Editing a nanobody against an SprT-like domain-containing protein

The target is an SprT-like domain-containing protein from Acidobacteriota: MTKAALKHHRQRVRRALEYVKKRLKLDHEFVVVAGEPKEQFGLLDIQRSDRGTEDKKTWIVTFDADLVAGETMQALRRHAFHEMLHALTWPLFDETEAAIRRIPDSRVRQEVLSRALDARENIVYDLERKVGPLAFPHLPWNEP

The starting nanobody, numbered sequentially like the target, is: EVQLVESGGGLVQAGGSLRLSCVASGITIETHEMAWYRQPPGNERDWVATIFGGEIDYADSVKGRFTVSRDNAKNTLYLQMNSLEPEDTATYYCWDGNTGIWGQGTLVTVSS

All structures and binding outcomes here are computer predictions, not measurements.

Would you expect F52S to loosen the binder's hold, given that F52 in CDR2 rests against target M73? No, the predicted hold tightens, and the edit is kept. Serine lies against target R15 instead, while binder E44 loses a hydrogen bond to target T2. A small residue probably fits better beside the arginine.

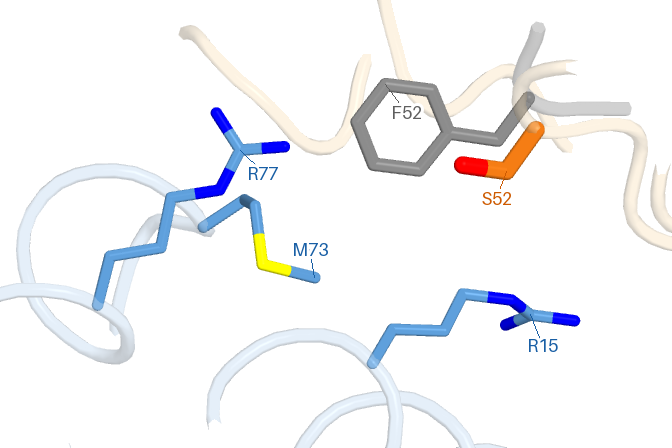
F52S beside target R15, M73 and R77, with the old side chain gray, the new one orange and target residues blue. Only one of the repeated predictions is pictured each time, with dashes for its possible hydrogen bonds; a bond that most other predictions lack is treated as absent in the text.

Binder D57 touches target Q11 and forms a salt bridge with R15, while binder N98 grazes target T72, M73 and Q74. Is D57Y+N98Y likely to make the binder stickier? No, it is predicted to be far less sticky and is dropped. No reliable pose emerges; lost charge or added bulk could be responsible.

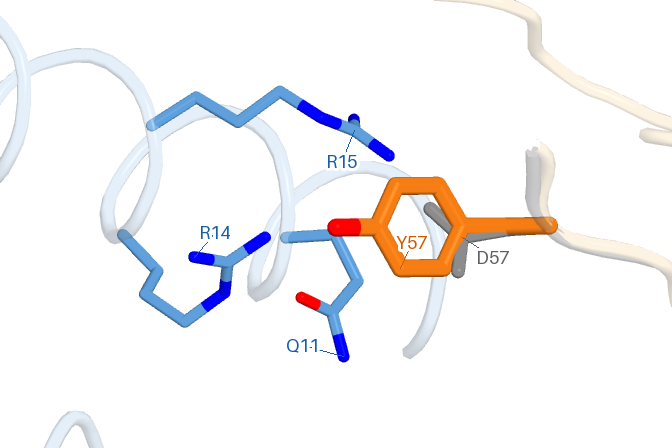
D57Y, overlaid on the earlier pose, near target Q11, R14 and R15.

Binder S52 touches target R15, and G97 in CDR3 shares a backbone hydrogen bond with target M73. Does S52A+G97D retain less affinity than the best design so far? No, its predicted affinity is higher, and both edits carry forward. Both contacts persist, and D97 adds a salt bridge to target R12 and further bonding to M73. Binder E33 trades target R12 for R77, while binder D57 loses its bridge to target R15. Neither edit can be credited alone.

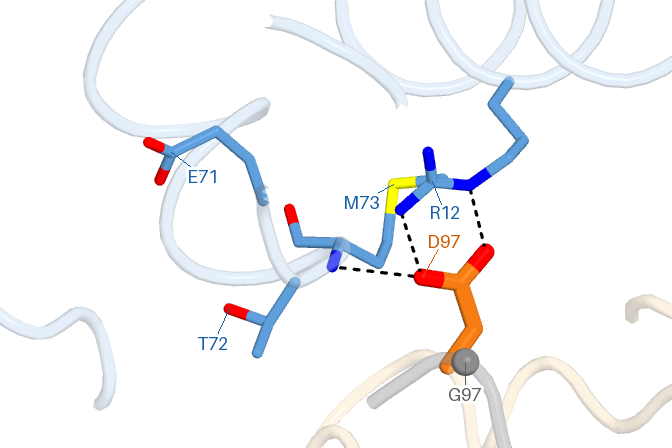
G97D beside target R12, E71, T72 and M73.

Binder E33 in CDR1 now pairs with target R15 and R77, and binder D97 with target R12. Is E33I+D97Q beneficial, detrimental or neutral? It is predicted to be highly detrimental and is discarded. Its placement is uncertain, but removing both acids plausibly leaves this arginine cluster short of partners.

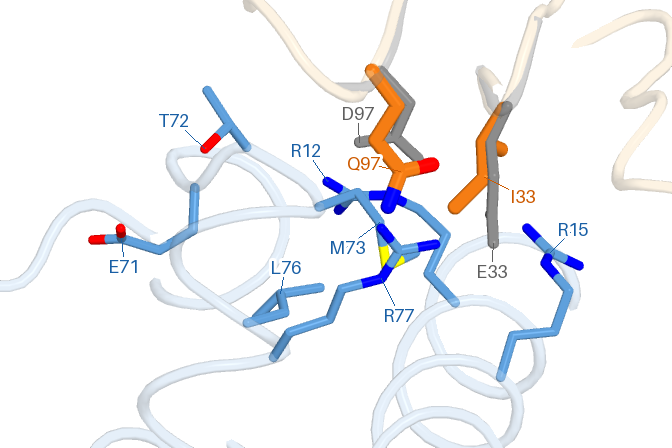
E33I+D97Q, overlaid on the earlier pose, near target R12, R15, M73 and R77.

Binder Y58 and D97 use their backbones to hydrogen-bond with target K7 and M73, respectively. Is Y58G+D97P a stronger binder than the best design so far, or a weaker one? It is computed to be much weaker, with no dependable pose, and is dropped. Proline cannot donate a backbone hydrogen bond and glycine may loosen CDR2, so either could contribute.

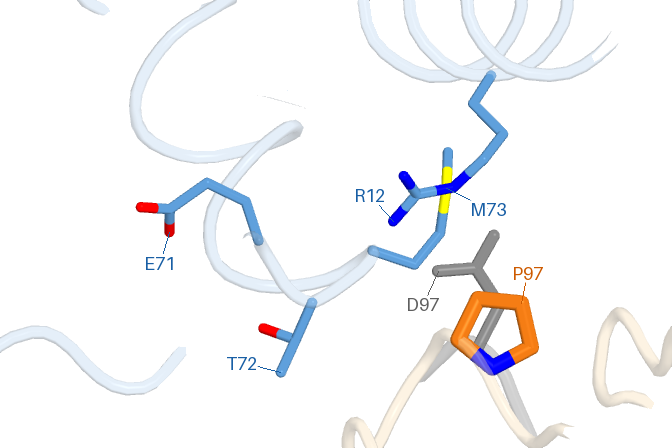
D97P beside target R12, E71, T72 and M73.

Is A52F worth making, restoring phenylalanine where alanine touches target R15? Probably not: predicted binding falls sharply, and alanine stays. The complex cannot be modelled reliably. The starting design accommodates this ring, so perhaps it crowds the arrangement adopted with binder D97 present.

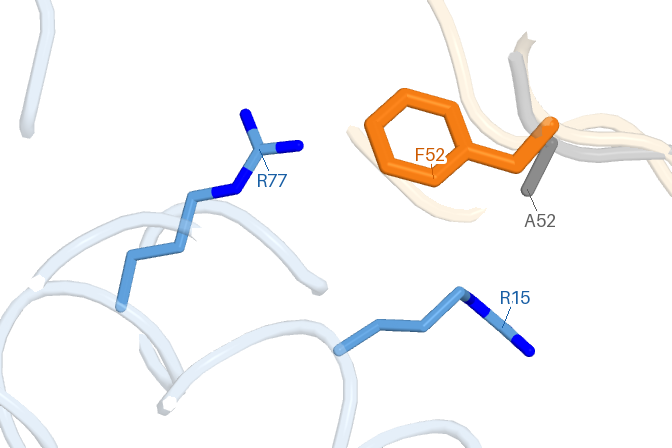
A52F, overlaid on the earlier pose, near target R15 and R77.

Binder A59 only brushes target A4. Would you expect A59I to loosen the hold? Yes, the modelled hold loosens, and the edit is dropped. Isoleucine still only brushes A4, while binder D46, W47 and T50 lose contacts with target T2, A4 and H8, respectively. The branched side chain may nudge these neighbors out of position.

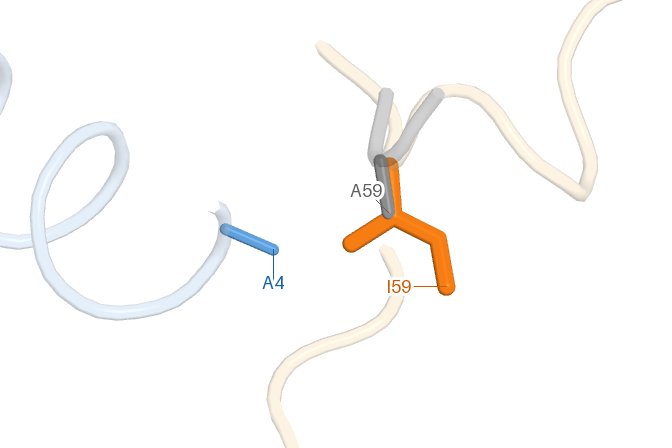
A59I beside target A4.

Binder E33 touches target M73 and bridges to R15 and R77. Is E33Y likely to make the binder stickier? No, predicted binding is about unchanged, so glutamate stays. Tyrosine lies against target R15 and M73 and hydrogen-bonds to R77, while binder D57 switches from target K7 to R15. These contacts may offset the lost charge.

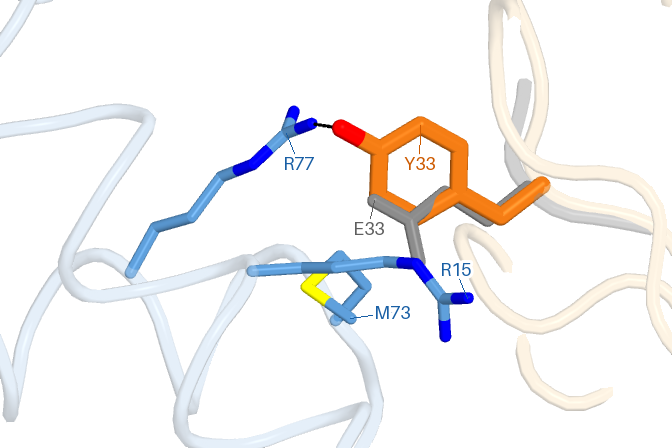
E33Y beside target R15, M73 and R77.

Binder N98 in CDR3 leans on target Q74. Does N98D retain less affinity than the best design so far? Yes, it is predicted to retain less and is set aside. Aspartate gains a salt bridge to target R77, but binder W95 and D97 lose their packing against target R12. The new pairing may pull CDR3 away from a better fit.

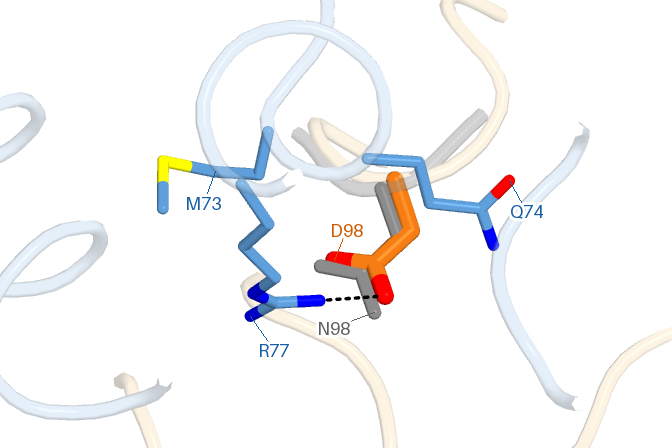
N98D beside target M73, Q74 and R77.

Binder A52 touches target R15, and W95 in CDR3 lies against target R12. Which label suits A52Q+W95E: beneficial, detrimental or neutral? The prediction is strongly detrimental, and neither edit is kept. With no trustworthy pose, crowding at 52 and loss of the aromatic surface at 95 both remain possible causes.

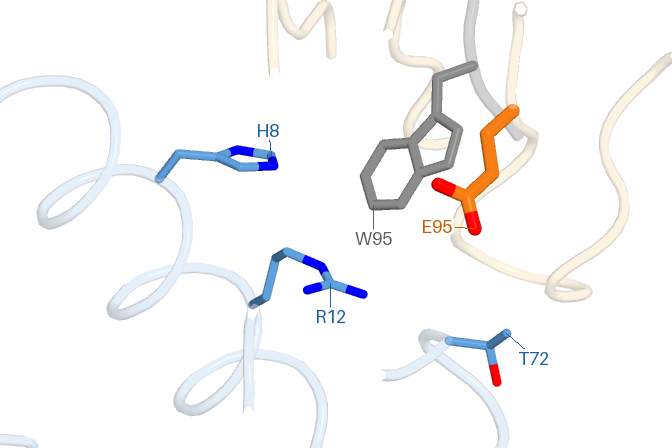
W95E beside target H8, R12 and T72.

Binder Y58 reaches target K7 through its backbone. Does Y58L give a stronger binder or a weaker one? Neither: it is predicted to bind about equally, and tyrosine stays. Leucine loses the hydrogen bond and only skims K7, suggesting that neither the ring nor that bond is essential.

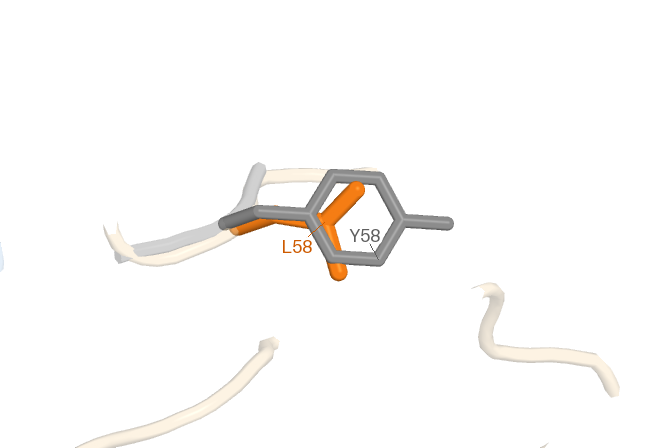
Y58L, with no target residue close enough to be drawn.

Binder D97 forms a salt bridge with target R12 and hydrogen bonds with M73. Is D97A worth making? Not for binding: little change is expected, and aspartate stays. Alanine keeps only the backbone bond to M73. Binder E33 loses its bridge to target R77 but bonds to H8, among other shifts. The acid at 97 thus seems dispensable, perhaps because its neighbors adjust.

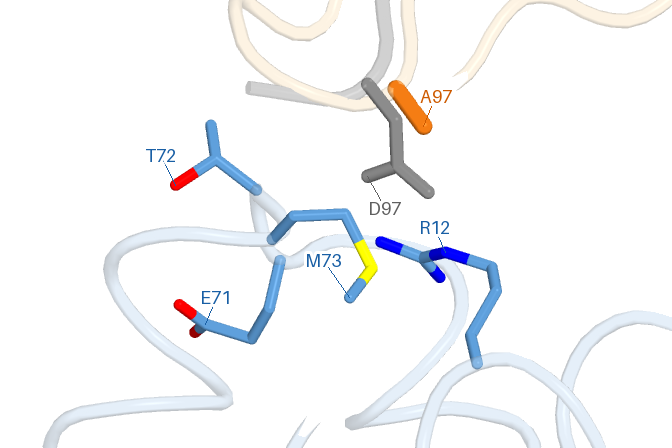
D97A beside target R12, E71, T72 and M73.

Binder D57 pairs with target K7, and G100 in CDR3 lightly contacts target T72. Would you expect D57L+G100Y to loosen the hold? Yes, the predicted hold loosens greatly, and the pair is dropped. No convincing pose is available to distinguish a lost salt bridge from crowding at 100.

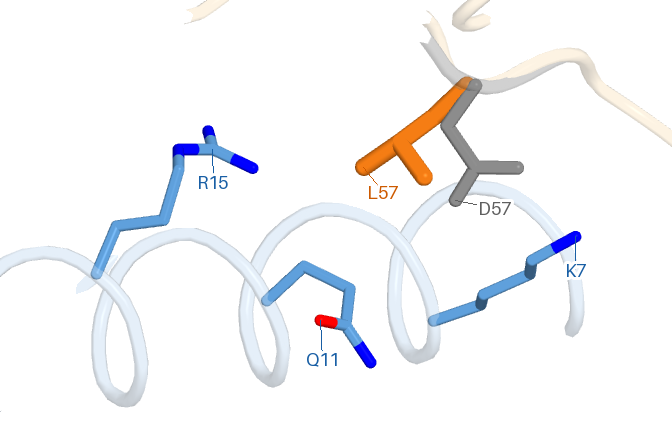
D57L, overlaid on the earlier pose, near target K7, Q11 and R15.

Is G100T, replacing only that glycine near target T72, likely to make the binder stickier? No, it is predicted to be far less sticky, and glycine stays. Threonine settles against T72, and some packing is gained elsewhere, but binder D57 and Y58 lose their bonds to target K7, and binder W47 its hydrogen bond to target H8. Glycine's size or flexibility may let the whole binder seat properly.

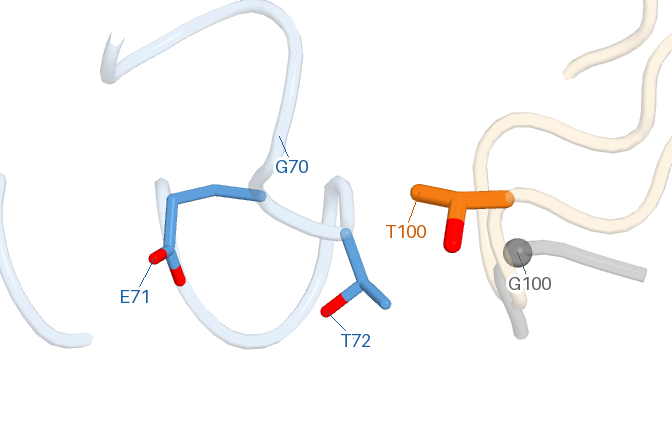
G100T beside target G70, E71 and T72.

Binder E33 pairs with target R15 and R77, while binder G100 sits at the edge of target T72. Does E33K+G100L retain less affinity than the best design so far? Yes, far less is predicted, and it is discarded. The pose is unresolved. Lysine may repel the arginines, though losing the glycine could suffice.

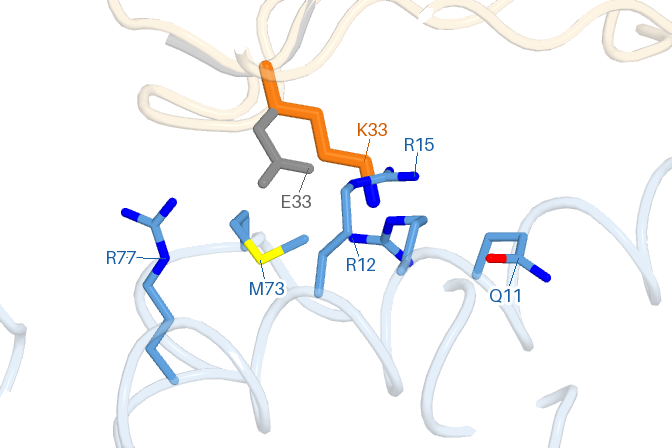
E33K, overlaid on the earlier pose, near target R12, R15, M73 and R77.

E33R+A59G replaces the same glutamate and the alanine grazing target A4. Is this a stronger binder or a weaker one? It is predicted to be much weaker and is not kept. No reliable contacts can be read. Charge repulsion is again plausible, but added flexibility at 59 cannot be excluded.

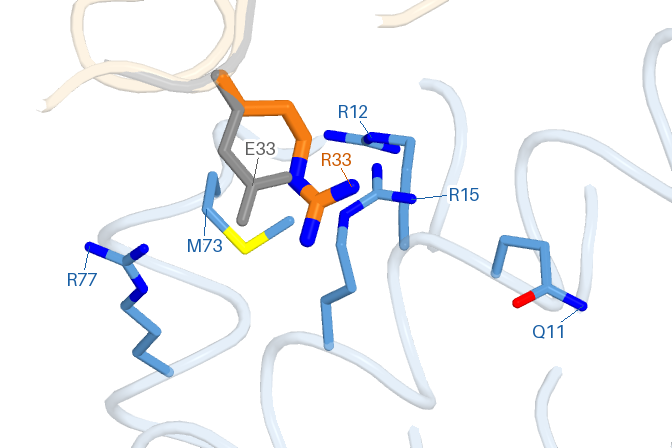
E33R, overlaid on the earlier pose, near target R12, R15, M73 and R77.

The best design overall carries F52A+G97D and is predicted to bind better than the start, with moderate confidence in its modelled interface. Its sequence is: EVQLVESGGGLVQAGGSLRLSCVASGITIETHEMAWYRQPPGNERDWVATIAGGEIDYADSVKGRFTVSRDNAKNTLYLQMNSLEPEDTATYYCWDDNTGIWGQGTLVTVSS

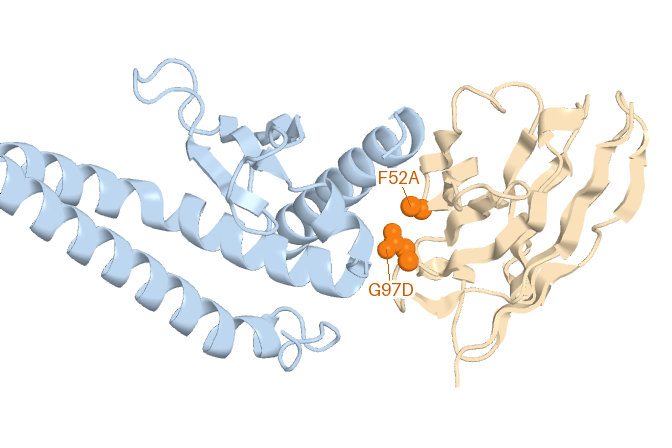
The final complex, with the target pale blue, the binder pale orange and the side chains of F52A+G97D as orange spheres.

The predictions favor a binder that meets this target's positively charged helices with acidic and aromatic side chains. Binder E33 pairs with target R15 and R77, E55 with target R14, and D57 and D60 with target K7. Binder Y37, W47 and T50 gather around target H8, while binder W95 lies against target R12. Of these, only E33 is edited alone, and tyrosine serves about as well there.

They also favor a small residue at binder position 52, alanine at 59, asparagine at 98 and glycine at 100. Position 97 can be aspartate or alanine, both preserving the backbone bond to target M73, and 58 accepts tyrosine or leucine. They argue against added bulk at 52, 59 or 100 and against aspartate at 98, despite its salt bridge. On the weaker evidence of paired edits, they also discourage positive charge at 33, proline at 97, and removing binder D57 or W95.